Biochemist: The target is a bacterial nucleotidyl transferase of the AbiEii/AbiGii toxin family.

Its sequence is: MQSQKEVSFFKLIRELNRAKVRYLIIGRRAVILYGGPVLTVDIDLWIHPEDKRRVLSLLLDRLGLEISHPPDTKKPIISGFSGSRKFDLFFQRSVKNIENEKIEFEDCYKNSILKEDPREDISFRIPSIDDLIRLKKIRKPNVKDEQDIAYLLKAKRLFGKPKTR

The starting nanobody is: QVQLQESGGGSVQAGGSLTLSCAASGYDFSDYTMGWFRQAPGKENEGVAAISTRGRSTTYADSVKGRFTISRDNAKDTVYLRMNSLKPEDTAIYYCASGDFPSLLPGYYQYWGQGTQVTVSS

A model of the two together, with the target as the first chain:
């Protein structure tokens, strides 16, 4: 009962940054961070598989949060819980999309950007626009995925560089 | 359990002022952005003002700029909306909300108060 801690998105990301965890914010929240006019409360993180135990220990011990499986689990997809909020944590070294592309964490991380928000004094690590589009195709895109992809293609043409909020 | 409770609503004549308060509990308030929203009868929920976790950045709807001020006191776990030069069209139920981004879009907010009525008569 008292283990039901509430930790904000900002606190979670600050702790990951402090611990130098290799992570990527994925899903619709990454689209928001590129300035997309989309709505989500979901938090999806792709984390380097070799950082898995360290992240799970950080969530349990430092942040006092619950996780869906024991920290020594072999499962590559785990949930964390903060109050009523659920975080999805992906620890796969690679995934395949519906176009049979193999998408490696290491490649996405190498191409990733650090999006800074000076108003909140925080930074977020997100995939490149190209890699985020490839990740949106892990399943057949729904209407929301197609809208997100259309926005990302527009953002890529307009900016050329990952700079805007 | 996260709770947001608004207070300070009421009736006032056009041109008057009110200050709304929203007391937060059950979480670390200083780690969340806060927003004020309003809903008039028959109208859509409208973002009014939003404030960053440390209060360094604020955003306002065009309809309230220059008249309304959002502020927060993280030592008291409270967010405020000072409303000056009130107009009849400001009549609505006002909600505070807690979320991850200082936005006027309600979808960025996961915790909501019950609302407080503001009525501005001509």
């Amino acid at each position: 009962m008292q283990s039901q801690k509430e930790v904000s998105f900002f606190k979670l990301i600050r702790e990951l940054n402090r611990a130098k965890v290799r992570y990527l914010i994925i899903g619709r929240r990454a689209v928001i961070l590129y300035g997309g006019p989309v709505l989500t409360v979901d938090i999806d993180l792709w984390i380097h598989p070799e950082d898995k135990r360290r992240v799970l220990s950080l969530l349990l011990d430092r942040l006092g949060l619950e996780i869906s499986h024991p920290p020594d689990t072999k499962k590559p997809i785990i949930s964390g819980f903060s109050g009523s909020r659920k975080f999805d944590l992906f620890f796969q070294r690679s995934v395949k999309n519906i176009e049979n592309e193999k998408i490696e964490f290491e490649d996405c991380y190498k191409n990733s950007i650090l999006k800074e928000d000076p108003r909140e004094d925080i930074s977020f690590r997100i995939p490149s626009i190209d890699d985020l589009i490839r990740l949106k195709k892990i399943r057949k895109p729904n209407v929301k995925d197609e809208q997100d992809i259309a926005y990302l293609l527009k953002a890529k043409r307009l900016f050329g560089k990952p700079k805007t909020r | 359990q996260v709770q947001l409770q608004e207070s300070g609503g009421g009736s006032v004549q056009a041109g008057g002022s009110l200050t709304l308060s929203c007391a937060a509990s059950g979480y670390d308030f200083s780690d969340y952005t806060m927003g004020w929203f309003r809903q008039a009868p028959g109208k859509e929920n409208e973002g009014v003002a939003a404030i960053s976790t440390r209060g360094r950045s604020t955003t306002y709807a065009d309809s309230v700029k220059g008249r309304f001020t959002i502020s927060r006191d993280n030592a008291k776990d409270t967010v405020y909306l000072r409303m000056n030069s009130l107009k009849p069209e400001d009549t609505a139920i006002y909600y505070c909300a807690s979320g991850d981004f200082p936005s006027l879009l309600p979808g960025y907010y996961q915790y909501w108060g019950q609302g407080t009525q503001v009525t501005v008569s001509s």

Structural biologist: Every structure and outcome here is a computed prediction, with no binding measurements behind it.

Biochemist: Numbering sequentially along each chain, what does p.Arg54Trp do in the nanobody's CDR2 loop?

Structural biologist: The starting design has no reliable placement on the target, so Arg54's partners are unknown. The variant is predicted to bind worse. It trades a flexible, positive side chain for a bulky aromatic one, but its placement is also uncertain, so no contact explains the loss.

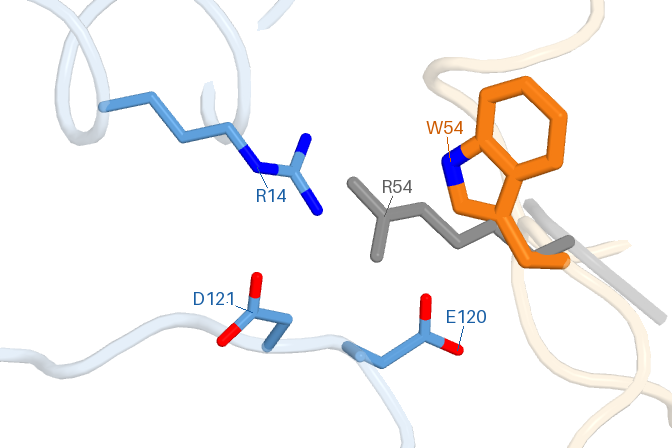
The p.Arg54Trp site, with the old side chain in gray, the new one in orange, and target residues Arg14, Glu120 and Asp121 in blue. The close-ups each come from a single predicted structure, whose polar contacts are dashed; the text counts only contacts that most of the models share.

Biochemist: What about p.Phe101Tyr, in CDR3?

Structural biologist: Phe101 has no dependable contacts to compare. Predicted affinity decreases. Tyrosine adds only a hydroxyl, which can be costly to bury without a partner, though that is conjecture while the complex is unresolved.

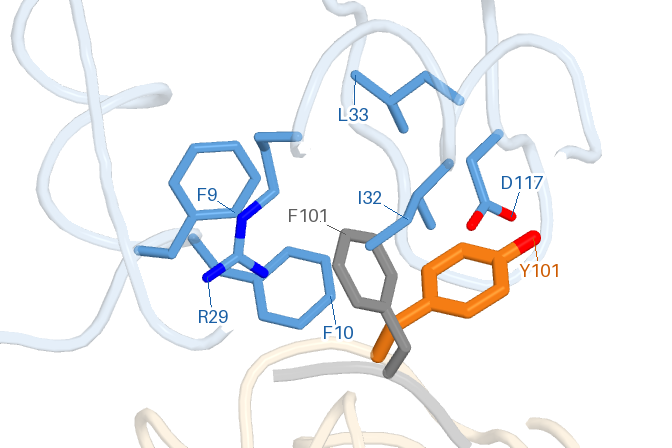
The p.Phe101Tyr site, with target residues including Phe9, Arg29 and Ile32.

Biochemist: And the opposite exchange in CDR1, p.Tyr27Phe?

Structural biologist: What Tyr27 touches is unclear. The replacement is predicted to be neutral, suggesting that its hydroxyl matters little in this still unsettled complex. The starting sequence remains the working design.

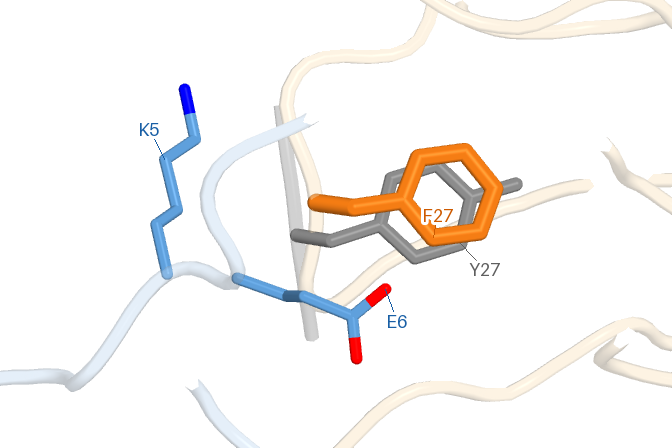
The p.Tyr27Phe site, with target Lys5 and Glu6.

Biochemist: How does p.Asp31Asn fare in the same loop?

Structural biologist: Asp31 cannot be assigned a partner in the starting design. The change is predicted to be harmful. Asparagine keeps roughly the shape but drops the negative charge, so the carboxylate may matter, although no trustworthy arrangement shows how.

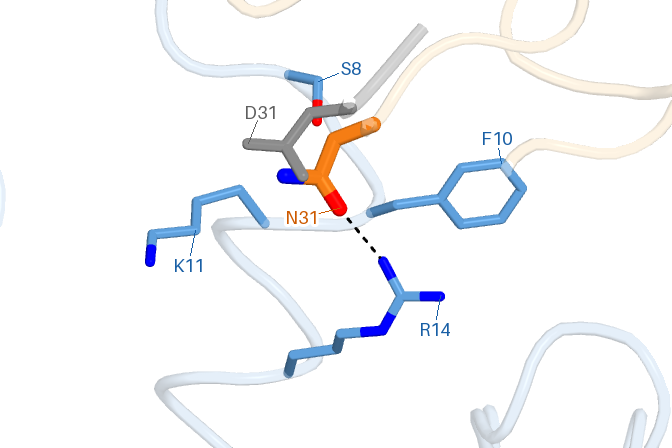
A close-up of p.Asp31Asn with target Ser8, Phe10, Lys11 and Arg14.

Biochemist: What happens with p.Leu105Lys, in CDR3?

Structural biologist: Leu105's surroundings are uncertain. Swapping this hydrophobic side chain for a charged one is predicted to be harmless, but brings neither a gain nor a settled placement, so it is not kept.

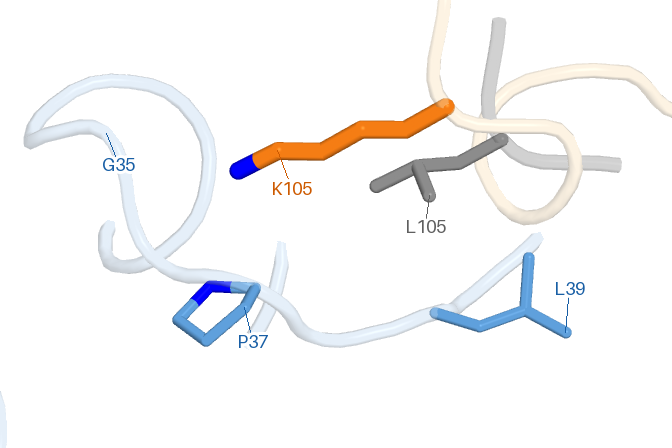
The p.Leu105Lys site, with target Gly35, Pro37 and Leu39.

Biochemist: Back in CDR1, what does p.Tyr32Asn do?

Structural biologist: Tyr32's contacts are likewise undefined. Predicted affinity is lower with asparagine. A small amide has less reach and packing surface than the ring, which might matter, but the model cannot confirm it.

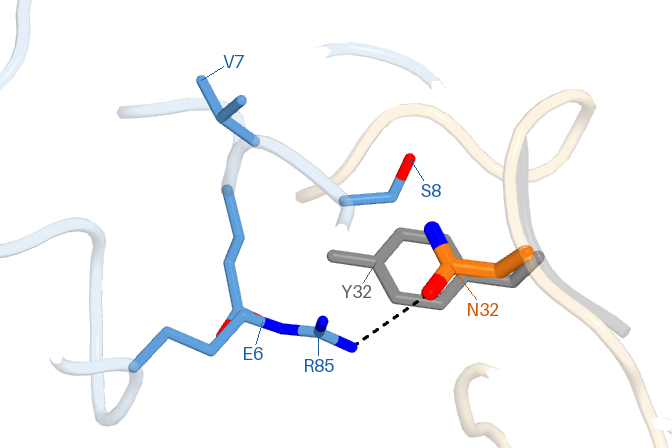
A view of p.Tyr32Asn with target Glu6, Val7, Ser8 and Arg85.

Biochemist: And p.Gln110Tyr, toward the end of CDR3?

Structural biologist: Gln110 has no established partner. Putting a rigid ring in place of its flexible amide is predicted to be deleterious. Neither version docks convincingly, so the cause stays open.

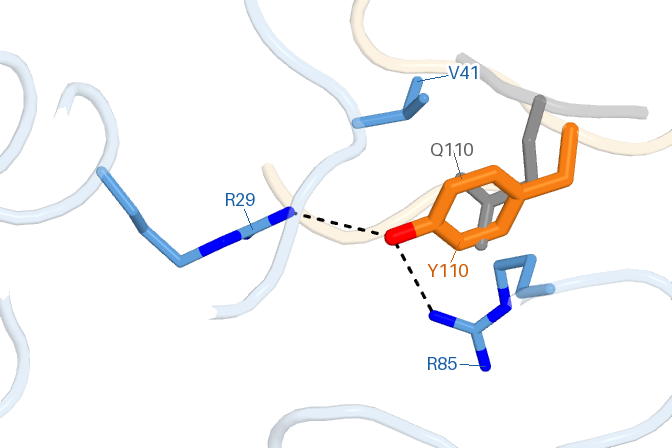
The p.Gln110Tyr site, with target Arg29, Val41 and Arg85.

Biochemist: What about p.Arg54Asn, in CDR2?

Structural biologist: Arg54's contacts are still unknown. This variant is predicted to bind worse, again without a clear placement. Since a small polar residue and a large aromatic one both fall short, arginine's charge or flexible reach may be useful.

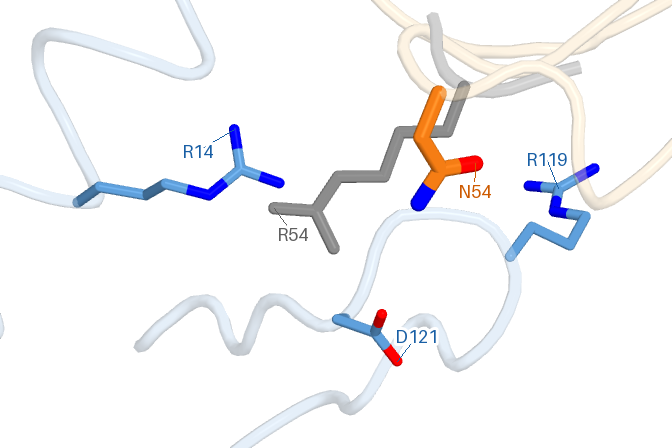
A close-up of p.Arg54Asn with target Arg14, Arg119 and Asp121.

Biochemist: How does p.Pro102Phe, in CDR3, compare?

Structural biologist: Pro102 has no contacts that can be trusted. Predicted affinity increases, and this variant becomes the working design. The nanobody now takes a definite position, with Phe102 against target Arg119. A phenyl ring plausibly suits arginine's flat charged group and aliphatic stem, and removing proline may also let the loop adjust.

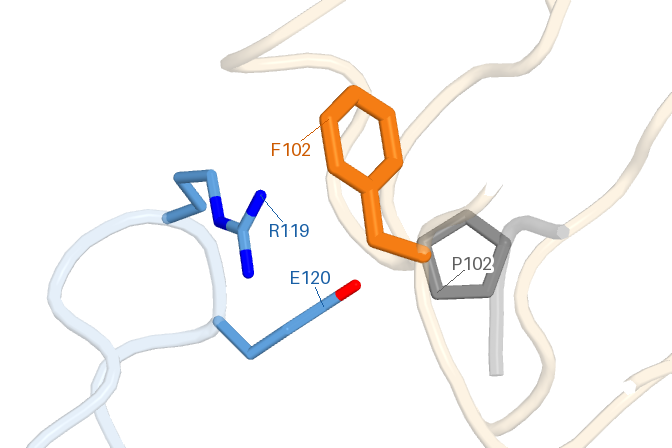
The p.Pro102Phe site, with target Arg119 and Glu120.

Biochemist: On that background, what does p.Thr53Asn do?

Structural biologist: Thr53, in CDR2, rests against target Phe10 and Glu120, hydrogen bonding to the glutamate through both backbone and side chain. The replacement is predicted to be neutral and is not kept. Asn53 retains only the packing against Glu120, and the nanobody also loses Thr33's bond to Glu120 and Phe102's contact with Arg119. New hydrogen bonds may compensate: nanobody Ser52 and the Arg54 backbone reach Glu120, while nanobody Gly26 pairs backbone to backbone with target Glu6.

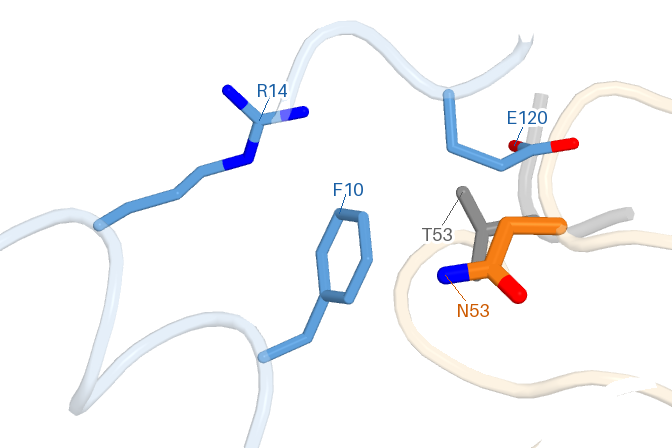
A view of p.Thr53Asn with target Phe10, Arg14 and Glu120.

Biochemist: And p.Phe102Trp?

Structural biologist: Phe102 lies against target Arg119. With tryptophan, predicted affinity is far lower, and the nanobody no longer has a reliable placement. The larger double ring probably does not fit where phenylalanine does, so being aromatic seems insufficient. Phe102 stays.

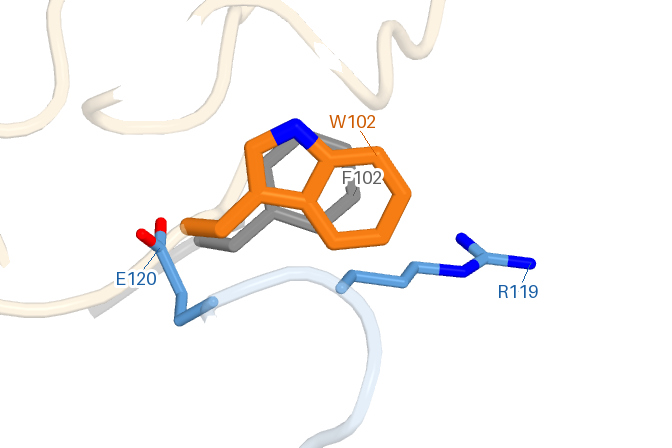
The p.Phe102Trp site, with target Arg119 and Glu120.

Biochemist: What follows from p.Tyr111Met, at the end of CDR3?

Structural biologist: Tyr111 leans on target Glu6 and hydrogen bonds to Glu6 and Ser84. Predicted affinity is about the same, so tyrosine remains. Methionine keeps the packing but loses both bonds. Nanobody Tyr32 also gives up bonds to target Glu6 and Arg85, and Phe101 leaves target Phe9. In exchange, nanobody Val2 meets Glu6, while Asp31 and Tyr32 gain hydrogen bonds with target Ser8, which may balance the losses.

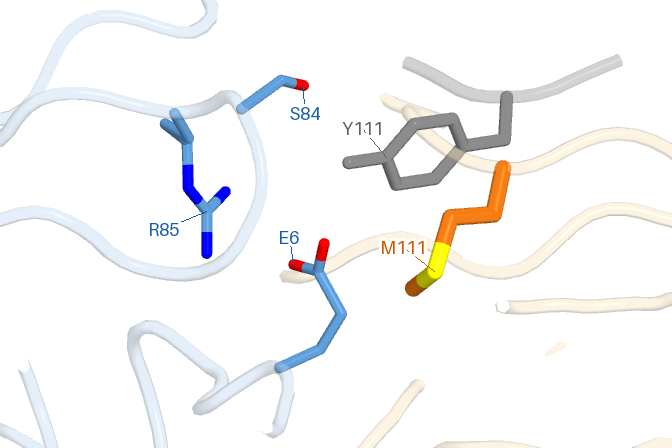
A close-up of p.Tyr111Met with target Glu6, Ser84 and Arg85.

Biochemist: What about p.Tyr108Gln, also in CDR3?

Structural biologist: Tyr108 sits against Ile32 in a target helix and hydrogen bonds to the backbone of Gly36 in the following loop. The replacement is predicted to be beneficial and joins the working design. Gln108 still touches Ile32 but bonds to the backbone of target Val38 instead. Nanobody Leu105 gains packing against target Pro37, and Gln110 against target Arg85, although Thr33 loses its bond to target Glu120. The slimmer amide may satisfy the loop's backbone while letting its neighbours settle closer.

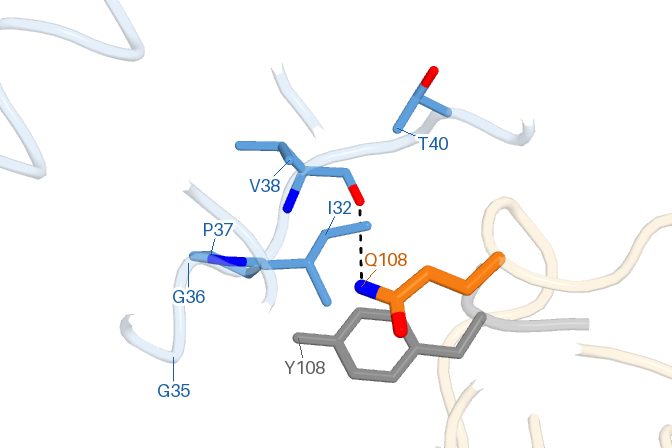
The p.Tyr108Gln site, with target residues including Ile32, Gly36, Pro37 and Val38.

Biochemist: And next door, p.Tyr109Trp?

Structural biologist: Tyr109 only grazes target Val41. This change is predicted to be harmful. Tryptophan makes no more of that contact, and nanobody Gln110 loses its packing against target Arg85. Nanobody Asp31 trades its side-chain contacts with target Ser8 for a backbone bond and packing against Lys11, while nanobody Asp100 gains a bond to the backbone of target Phe9. The added bulk may shift the interface unfavourably, but the local contacts do not explain the result.

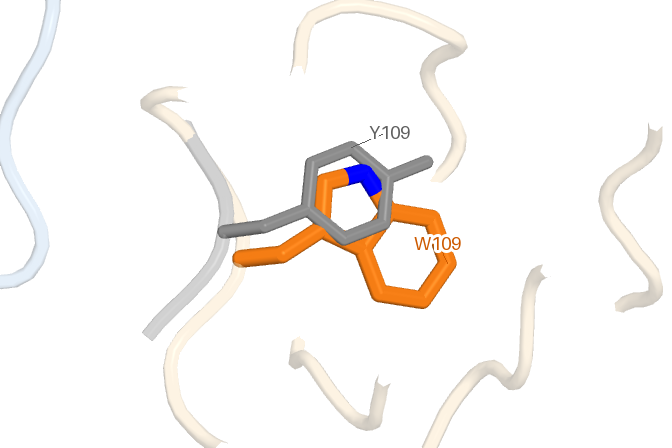
The p.Tyr109Trp site, with no target residue near enough to be drawn.

Biochemist: How does p.Thr33Ile fare, in CDR1?

Structural biologist: In the working design, Thr33 makes only glancing contact with target Glu120. The variant is predicted to bind far better and is carried forward. Ile33 nestles against Phe10 in a target helix, although nanobody Phe101 loses its contact with neighbouring Phe9. Isoleucine keeps threonine's branched shape but replaces the hydroxyl with hydrocarbon, probably turning an underused polar position into a hydrophobic match for the ring.

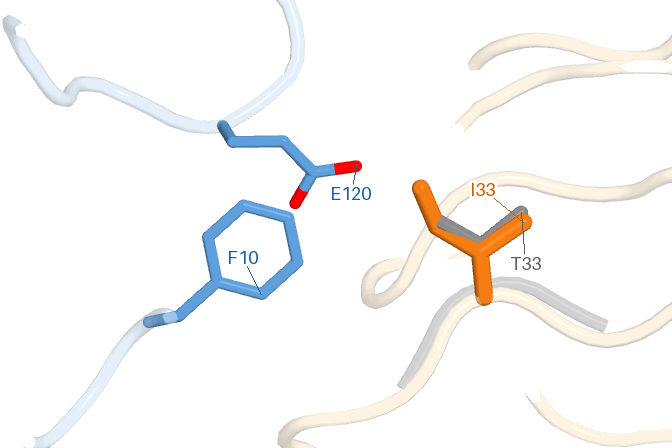
A view of p.Thr33Ile with target Phe10 and Glu120.

Biochemist: What does p.Asp31Ser do?

Structural biologist: Asp31 both presses against and hydrogen bonds to target Ser8. Predicted affinity decreases, so aspartate stays. Ser31 merely brushes target Ser8 and Phe10, and nanobody Gln110 loses its packing against target Arg85. Serine may be too short to hold the bond. Asparagine is also disfavoured, albeit in the starting design, which suggests that the carboxylate matters as well as the reach.

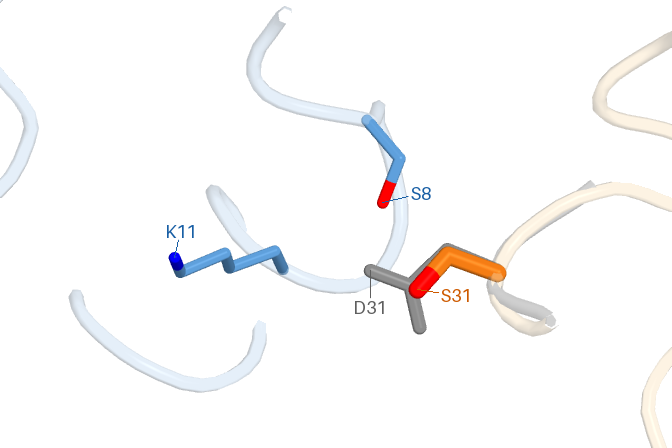
The p.Asp31Ser site, with target Ser8 and Lys11.

Biochemist: Which design comes out best overall?

Structural biologist: The one combining p.Thr33Ile, p.Pro102Phe and p.Tyr108Gln. Its predicted affinity is far higher than the starting design's, and its interface is confidently modelled.

Its sequence is: QVQLQESGGGSVQAGGSLTLSCAASGYDFSDYIMGWFRQAPGKENEGVAAISTRGRSTTYADSVKGRFTISRDNAKDTVYLRMNSLKPEDTAIYYCASGDFFSLLPGQYQYWGQGTQVTVSS

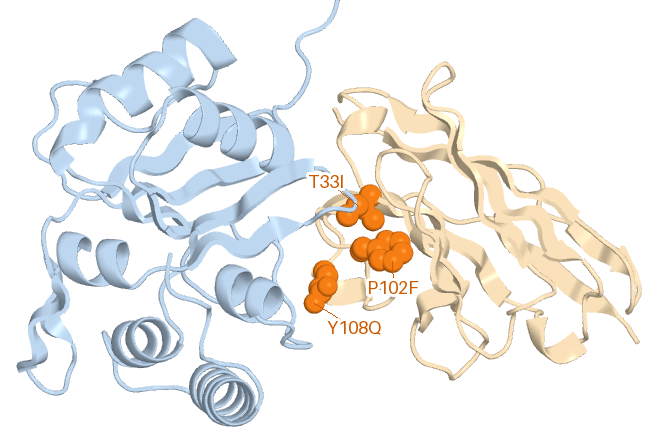
The whole final complex, with the target in pale blue, the nanobody in pale orange, and side chains that differ from the start as orange spheres.

Biochemist: So what does this target want from a binder?

Structural biologist: The predictions favour well-fitted packing at three places: a branched hydrophobic residue at nanobody position 33 against target Phe10, a phenyl ring at 102 against target Arg119, and a slender amide at 108 that touches target Ile32 and Leu39 while bonding to the Val38 backbone.

Polar contacts surround these in the final model. Nanobody Asp31 hydrogen bonds to target Ser8, Tyr32 and Tyr111 to target Glu6, and Thr53 to target Glu120. Nanobody Arg54 forms a salt bridge with target Asp121, despite the like charge of target Arg14 nearby. Nanobody Asp100 pairs with target Arg29 and Arg85, though no variant tests its contribution.

The predictions argue against tryptophan at 102 or 109 and against giving up the carboxylate at 31. With less structural support, they also favour keeping Tyr32, Arg54, Phe101 and Gln110. Positions 27, 53, 105 and 111 each tolerate the one alternative tried. Overall, the predictions favour matching each side chain's size and polarity to its partner over simply adding bulk.